# Substitutions in a minibinder against a MarR family regulator

The target is an EPS-associated transcriptional regulator of the MarR family, from Pseudomonadota.

Target sequence: MTGQEIQLRTLKLLEQNPHLSQRELSAELGVSLGKAHYVLKALVNMGWVKLDNFRRSDHKLGYAYLLTAKGIAEKADITVRFLARKQLEYEALREEIEQLKAEVSGVAGKSGRR

Starting binder sequence: MSKKEERALKRFVRKLFLIIVGPSGEETEEEKEFDEEMAKKAEKIVEEGVKFGVSSEIIKKILTTFIIDFIKAKNQ

Modelled complex:
């Protein structure tokens, strides 16, 4: 998983659940707790995410990881790049599958049906 | 998408972004610079999408989501 891929997935998870713990993030990303901590700290340091304190209804102090305007812009940029890469990977995989189908059917050398 | 269509979409998106979410007369110089930078990122979304063969429909969808989310983030 690339650094941009980890950043995108983290931003998406926080957008869905701003109260996500580092342990939950670690589990969702499939990375160590230390890696999850590092990723969150880096996003905050870059100004893409802010840590906001709030009072919960049970009067306990809570934390939320909120995407900043800068973080939203970066998420959109990474989304476009990641989608483009995945589209290329999909087309390559689709071509490979079609090639395998032809080999199994024995029509690869008989493609005169063109 | 043609180069002409790409240029038109980039101009439209930048103008729309700056009108809807860009600087007002009460913003600091730093806030104006940030909004202008973000408008340029909206143009970059178009450029990258076209470069990598993303359909115009999907590019517009990402831009719409970006603009809406950006406005929400500025108001928090």
């Amino acid at each position: 998983m690339t650094g941009q891929e980890i950043q995108l997935r983290t931003l998406k998870l926080l957008e869905q659940n701003p109260h996500l713990s580092q342990r939950e993030l670690s589990a969702e990303l499939g990375v160590s707790l230390g890696k999850a901590h590092y990723v969150l700290k880096a996003l905050v340091n870059m100004g893409w995410v802010k840590l906001d304190n709030f009072r919960r209804s049970d009067h306990k102090l809570g934390y939320a990881y909120l995407l900043t305007a800068k973080g939203i812009a970066e998420k959109a940029d990474i989304t476009v790049r990641f989608l483009a890469r995945k589209q290329l990977e999909y087309e390559a995989l689709r071509e490979e599958i079609e090639q395998l189908k032809a080999e199994v059917s024995g029509v690869a050398g008989k493609s005169g049906r063109r | 998408m043609s180069k002409k269509e790409e240029r038109a979409l980039k101009r439209f998106v930048r103008k729309l972004f700056l009108i809807i979410v860009g600087p007002s007369g009460e913003e600091t110089e730093e806030e104006k610079e940030f909004d202008e930078e973000m408008a340029k990122k909206a143009e970059k979304i178009v450029e990258e999408g076209v470069k990598f063969g993303v359909s115009s429909e999907i590019i517009k969808k990402i831009l719409t989501t970006f603009i809406i989310d950006f406005i929400k983030a500025k108001n928090q």

All structures and binding outcomes described here are computed, not measured.

## 1. Binder positions 48 and 73

The first mutant carries E to T at position 48 and A to L at position 73. It is predicted to bind better than the starting design and becomes the current lead.

The starting binder has no reliable placement on the target. In the mutant, T48 on binder helix 2 rests against target V80 and R81, and L73 on helix 3 meets target A69 and I72. Nonpolar packing at these separate sites may anchor the binder, although neither substitution is tested alone.

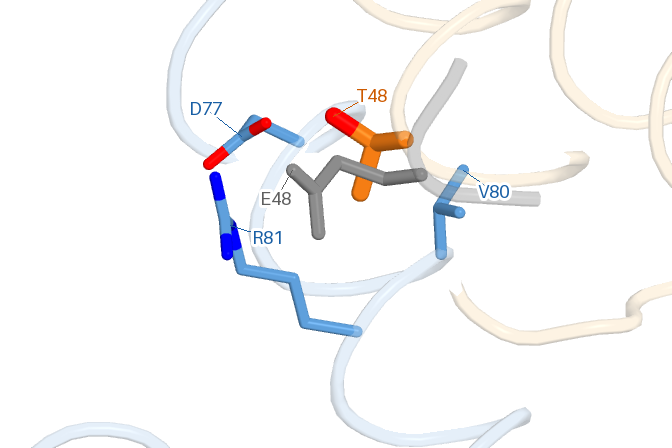
E to T at position 48, with the old side chain gray, the new one orange, and target D77, V80 and R81 blue. Here and below, any dashes link polar atoms that lie close in one sampled model; the text goes by what most predictions agree on, which may be fewer bonds.

## 2. Binder positions 58 and 62

With I to Y at position 58 and I to M at position 62, predicted affinity is far lower than for the current lead, which is retained.

On the lead's helix 3, I58 contacts target L83, and I62 sits against target A76, T79 and V80. The mutant cannot be placed reliably. Bulky tyrosine and flexible methionine may fit this largely nonpolar surface less well than compact, branched isoleucine.

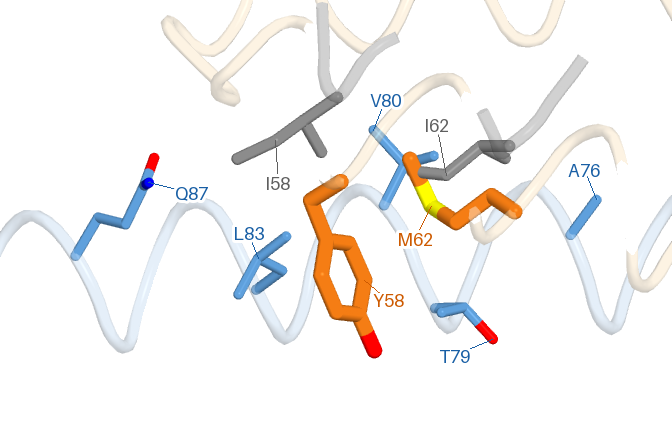
I to M at position 62 and I to Y at position 58, with target A76, T79, V80, L83 and Q87.

## 3. Binder positions 49 and 70

Combining G to V at position 49 with F to E at position 70 is expected to reduce affinity sharply, and neither is kept.

Binder G49 only grazes target V80 in the current lead, while F70 lies against target A69. The mutant's binding geometry is uncertain. Valine may need more room than glycine leaves, and glutamate would bring charge to a nonpolar contact.

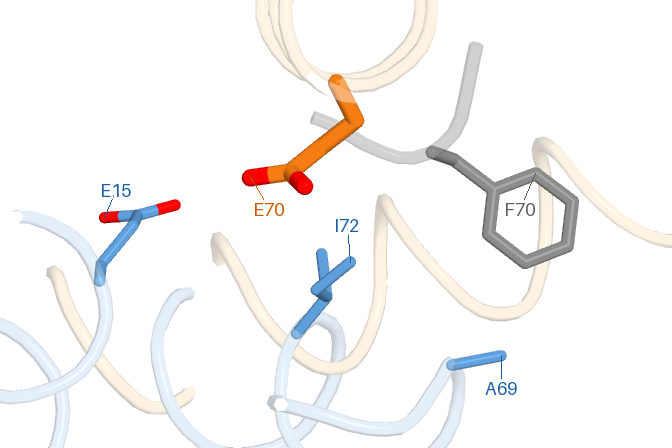
F to E at position 70, overlaid on the earlier design's pose, with target E15, A69 and I72.

## 4. Binder positions 66 and 69

This mutant has F to R at position 66 and D to Q at position 69. The modelled interaction gets much weaker, so the current lead stands.

Binder F66 covers target I72, A73 and A76. Binder D69 touches target I72 and forms a salt bridge with K75, but also lies near the target's negatively charged E15. No dependable arrangement emerges for the mutant, plausibly because arginine puts charge on a hydrophobic patch and glutamine cannot keep the salt bridge.

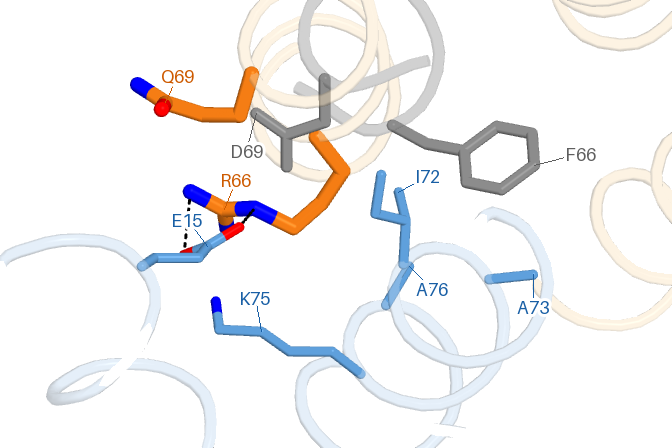
F to R at position 66 and D to Q at position 69, with target E15, I72, A73, K75 and A76.

## 5. Binder positions 34 and 69

Together, F to Y at position 34 and D to K at position 69 are predicted to destabilize the complex greatly. Both are discarded.

The current lead's F34 contacts target A69, and its D69 sits near target E15 and K75. Lysine could complement E15 but be repelled by K75, while tyrosine adds a hydroxyl near a nonpolar contact. These explanations are tentative because the mutant's placement is unresolved.

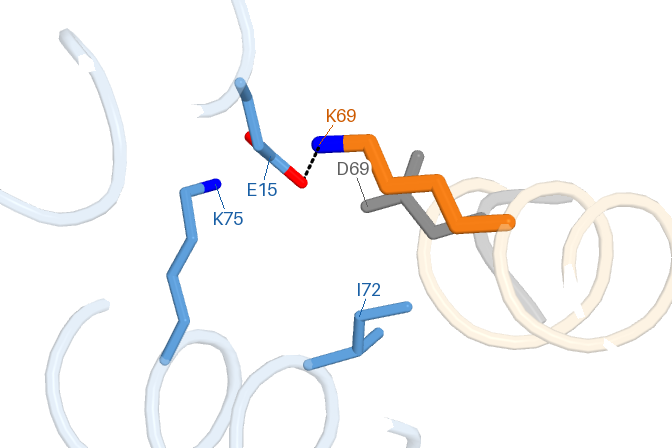
D to K at position 69, with target E15, I72 and K75.

## 6. Binder positions 48 and 52

A mutant with T to V at position 48 and F to E at position 52 is predicted to bind worse, leaving the current lead in place.

Binder T48 meets target V80 and R81, and binder F52 lies against R81 and A84. Glutamate might in principle pair with target R81, yet the mutant has no well-defined binding mode. Losing the aromatic surface, the threonine hydroxyl or both may be responsible.

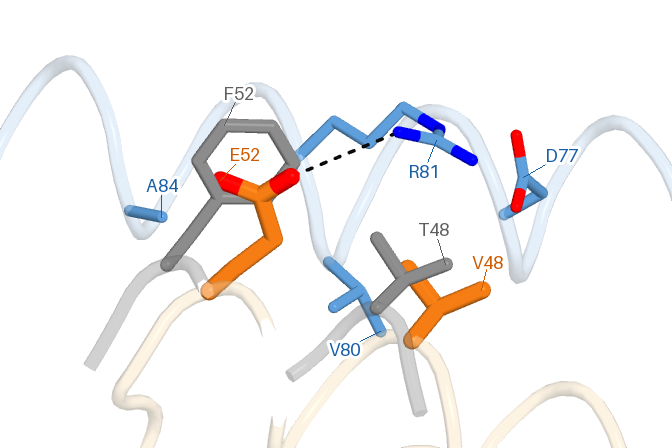
T to V at position 48 and F to E at position 52, with target D77, V80, R81 and A84.

## 7. Binder positions 34 and 45

After F to A at position 34 and I to V at position 45, predicted affinity is essentially unchanged. The pair is not carried forward.

Binder A34 loses the contact F34 makes with target A69, and binder F70 also leaves that residue. V45 preserves the isoleucine's contact with target A76 and adds V80. The gains and losses may cancel, or these contacts may contribute little.

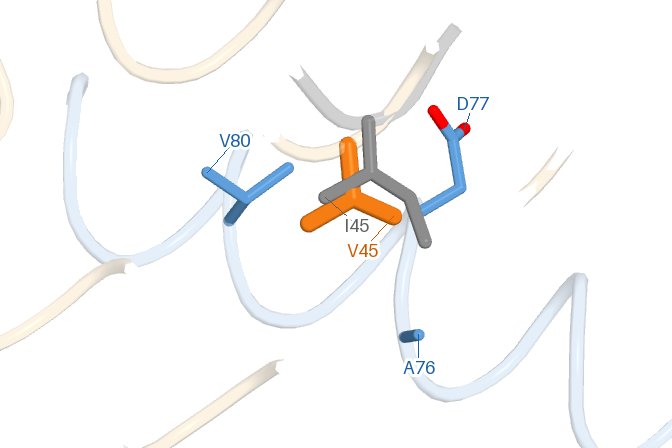
I to V at position 45, with target A76, D77 and V80.

## 8. Binder positions 48 and 62

Pairing T to S at position 48 with I to M at position 62 makes the modelled interaction far weaker, and the current lead stays.

The mutant lacks a trustworthy placement. Serine removes a methyl group that may help binder T48 fit against target V80 and R81. Methionine removes branching that may suit binder I62 to target A76, T79 and V80.

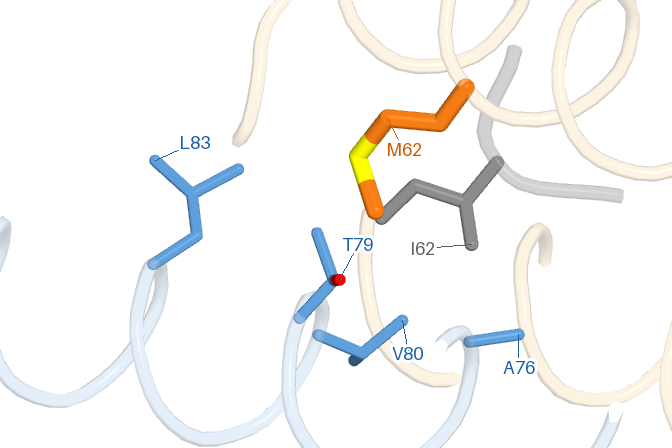
I to M at position 62, with target A76, T79, V80 and L83.

## 9. Binder positions 52 and 69

Combining F to L at position 52 with D to S at position 69 is expected to enhance affinity greatly. This mutant becomes the current lead.

Binder L52 keeps the phenylalanine's contacts with target R81 and A84. Binder S69 still touches target I72, gives up the salt bridge to K75 and hydrogen bonds to E15. Binder F70 also gains contact with target I72. Replacing charge repulsion with a hydrogen bond is a plausible benefit, but leucine may contribute too.

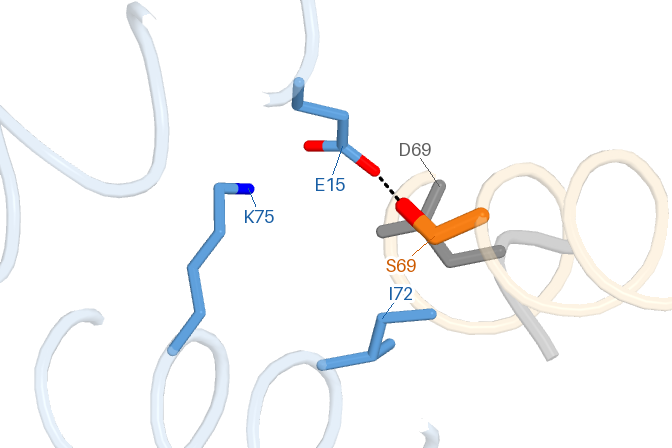
D to S at position 69, with target E15, I72 and K75.

## 10. Binder positions 62 and 66

The substitutions are I to M at position 62 and F to W at position 66. Predicted affinity is much lower, so neither is adopted.

In the current lead, I62 contacts target A76, T79, V80 and L83, while F66 covers target I72, A73 and A76. The mutant's orientation is uncertain. A longer chain and a larger ring may disrupt close packing along this target helix.

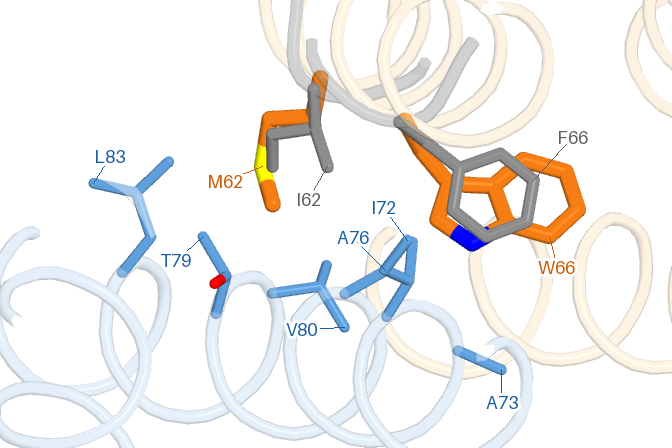
I to M at position 62 and F to W at position 66, with target I72, A73, A76, T79, V80 and L83.

## 11. Binder positions 48 and 76

With T to Q at position 48 and Q to D at position 76, the mutant is predicted to bind far worse and is set aside.

Binder Q48 retains the threonine's contact with target V80 but loses R81. At the binder's C terminus, Q76 brushes target L66, whereas D76 makes no persistent contact. Binder F70 also separates from target A69 and I72. The longer glutamine may shift the fit, though the added terminal charge could also matter.

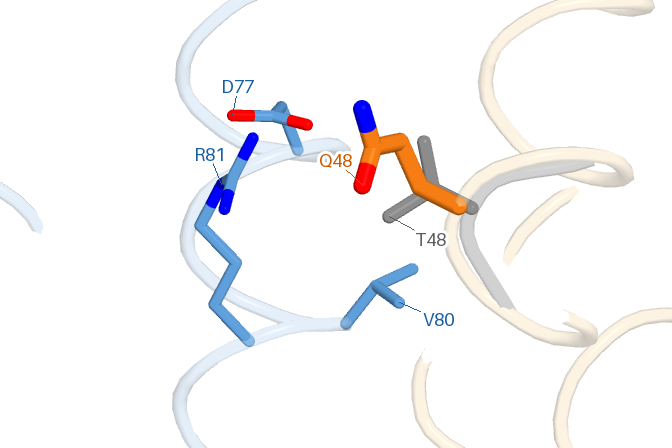
T to Q at position 48, with target D77, V80 and R81.

## 12. Binder positions 48 and 52

Introducing T to N at position 48 and L to F at position 52 is predicted to destabilize the complex severely. The current lead is unchanged.

Binder N48 hydrogen bonds to target D77 in place of the threonine's packing against V80 and R81. F52 reaches target R81 and A84, as leucine does, while binder F70 loses target A69 and I72. The new hydrogen bond apparently does not offset the altered packing.

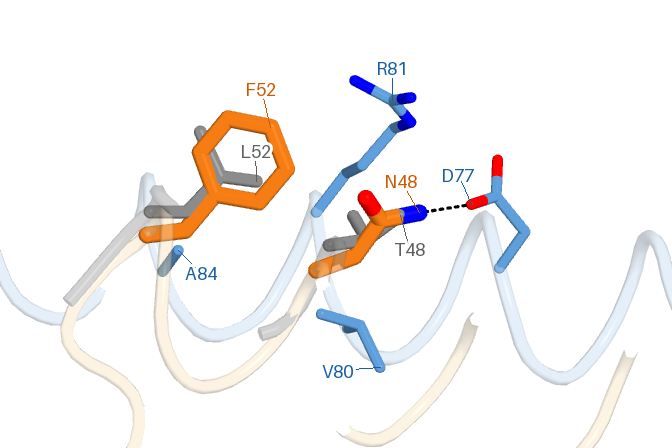
T to N at position 48 and L to F at position 52, with target D77, V80, R81 and A84.

## 13. Binder positions 52 and 73

This mutant combines L to F at position 52 with L to H at position 73. The modelled interaction gets much weaker, and both leucines are retained.

The current lead's L52 meets target R81 and A84, and its L73 meets A69 and I72. The mutant has no reliable bound geometry. Because an earlier lead accommodates F52, polar histidine at a hydrophobic site is a reasonable suspect, but its effect is not isolated.

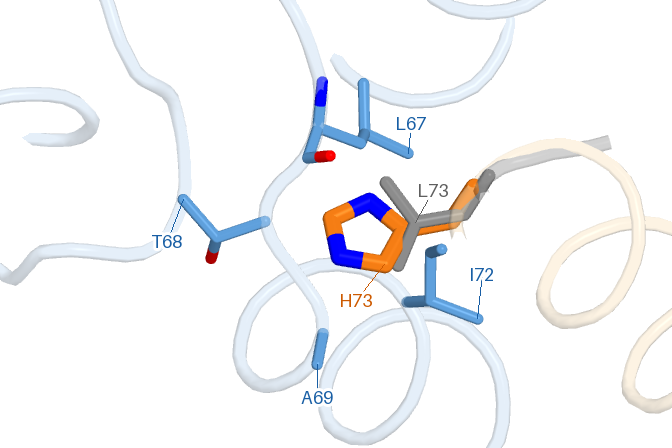
L to H at position 73, with target L67, T68, A69 and I72.

## 14. Binder positions 69 and 73

Together, S to V at position 69 and L to K at position 73 are expected to reduce affinity greatly, and are not kept.

Valine cannot reproduce the hydrogen bond from binder S69 to target E15. Lysine would place charge where binder L73 covers target A69 and I72. Either could explain why the mutant finds no clear position on the target.

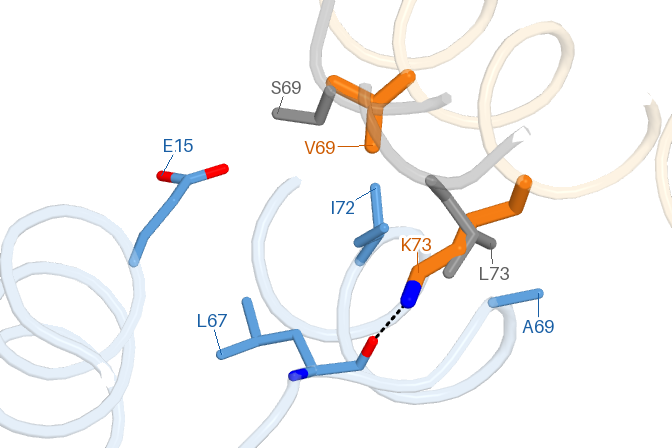
L to K at position 73 and S to V at position 69, with target E15, L67, A69 and I72.

## 15. Binder positions 66 and 69

For F to W at position 66 with S to M at position 69, predicted affinity is far lower. The current lead remains.

The mutant's contacts cannot be assigned with confidence. Tryptophan may crowd the site that binder F66 occupies on target I72, A73 and A76. Methionine is larger than serine and lacks the hydroxyl that can bond to target E15.

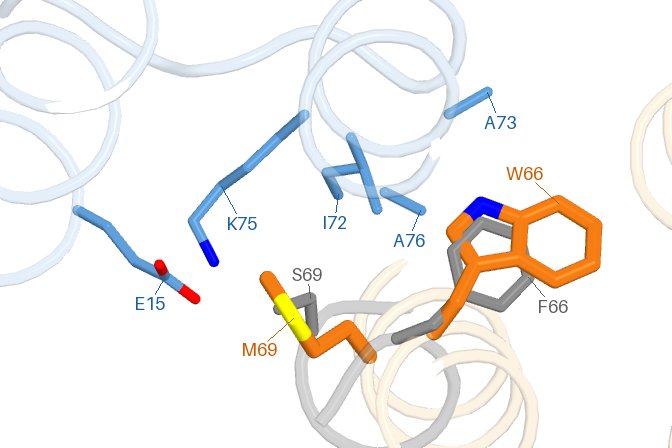
F to W at position 66 and S to M at position 69, with target E15, I72, A73, K75 and A76.

## 16. Binder positions 34 and 72

A mutant with F to L at position 34 and K to R at position 72 is predicted to bind far better and becomes the current lead.

Binder L34 only skims target A69, against which F34 packs, and neither K72 nor R72 engages the target consistently. Binder M38 gains contact with target I72, while binder F70 loses A69 and I72. Local repacking may help, but the contacts do not clearly explain so large a gain.

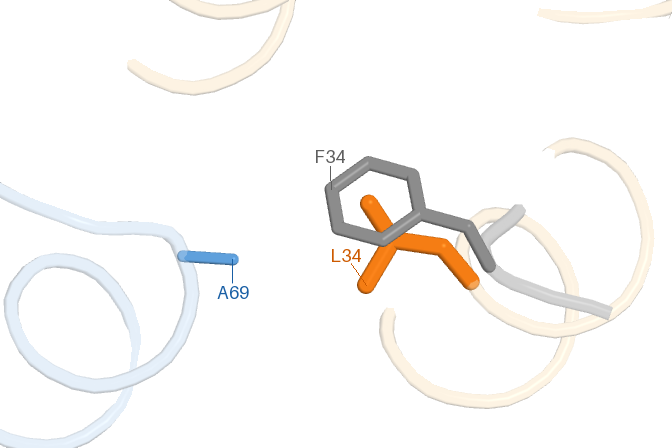
F to L at position 34, with target A69.

## 17. Binder positions 49 and 58

Pairing G to I at position 49 with I to M at position 58 is predicted to destabilize the complex greatly, so neither is carried forward.

In the current lead, G49 and I58 make only marginal contact with target V80 and L83, respectively. The mutant cannot be positioned reliably. As with valine earlier, a branched side chain at position 49 may obstruct close approach, though methionine could share responsibility.

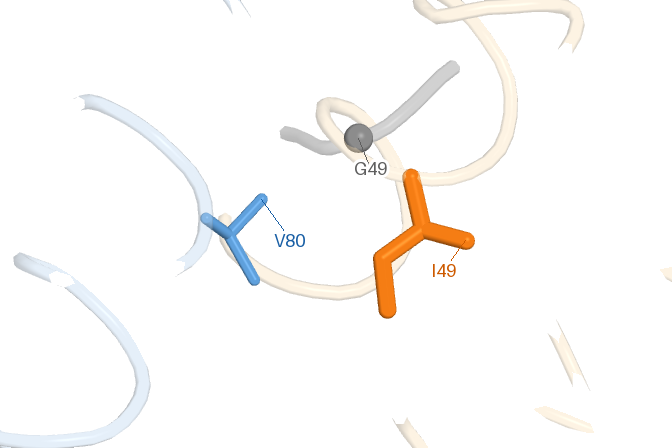
G to I at position 49, with target V80.

## Final design and target preferences

Mutant 16 is the best design overall and is predicted to bind far better than the start, with a confidently modelled interface. It differs from the start in carrying L34, T48, L52, S69, R72 and L73.

Final binder sequence: MSKKEERALKRFVRKLFLIIVGPSGEETEEEKELDEEMAKKAEKIVETGVKLGVSSEIIKKILTTFIISFIRLKNQ

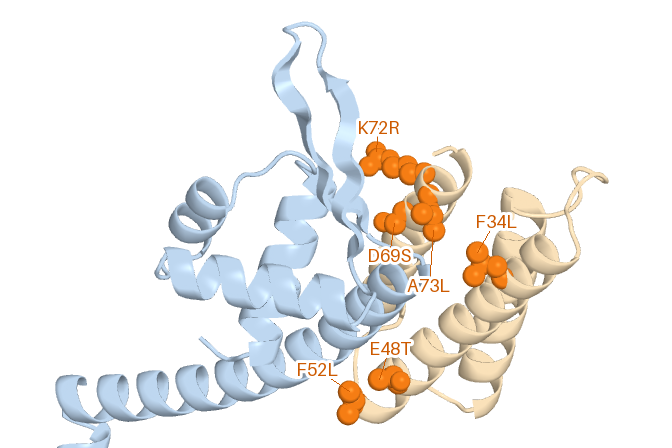
The final complex, with the target pale blue, the binder pale orange, and side chains that differ from the start as orange spheres.

The predictions favor close, mostly hydrophobic packing along the target helix from A69 to A84. On binder helix 3, that means branched I62 against target A76, T79 and V80, aromatic F66 over I72, A73 and A76, and aliphatic L73 on A69 and I72. Binder position 69 appears best served by a small, neutral hydrogen bond donor, serine, facing target E15.

On binder helix 2, the predictions favor threonine at 48 against target V80 and R81, leucine at 52 against R81 and A84, and glycine retained at 49. Binder M38, K41, I45 and the loop residue V54 complete the packing, and valine appears tolerated at 45. Binder L34 and R72 are favored as a pair despite little direct contact, whereas target contacts from binder F70 seem dispensable.

Changes to avoid in the binder, each inferred from paired substitutions, include charge at 52, 66 or 73, histidine at 73, methionine at 62, tryptophan at 66 and branched side chains at 49. Mutants with valine, serine, glutamine or asparagine at 48, or glutamine, lysine, valine or methionine at 69, are also predicted to bind worse.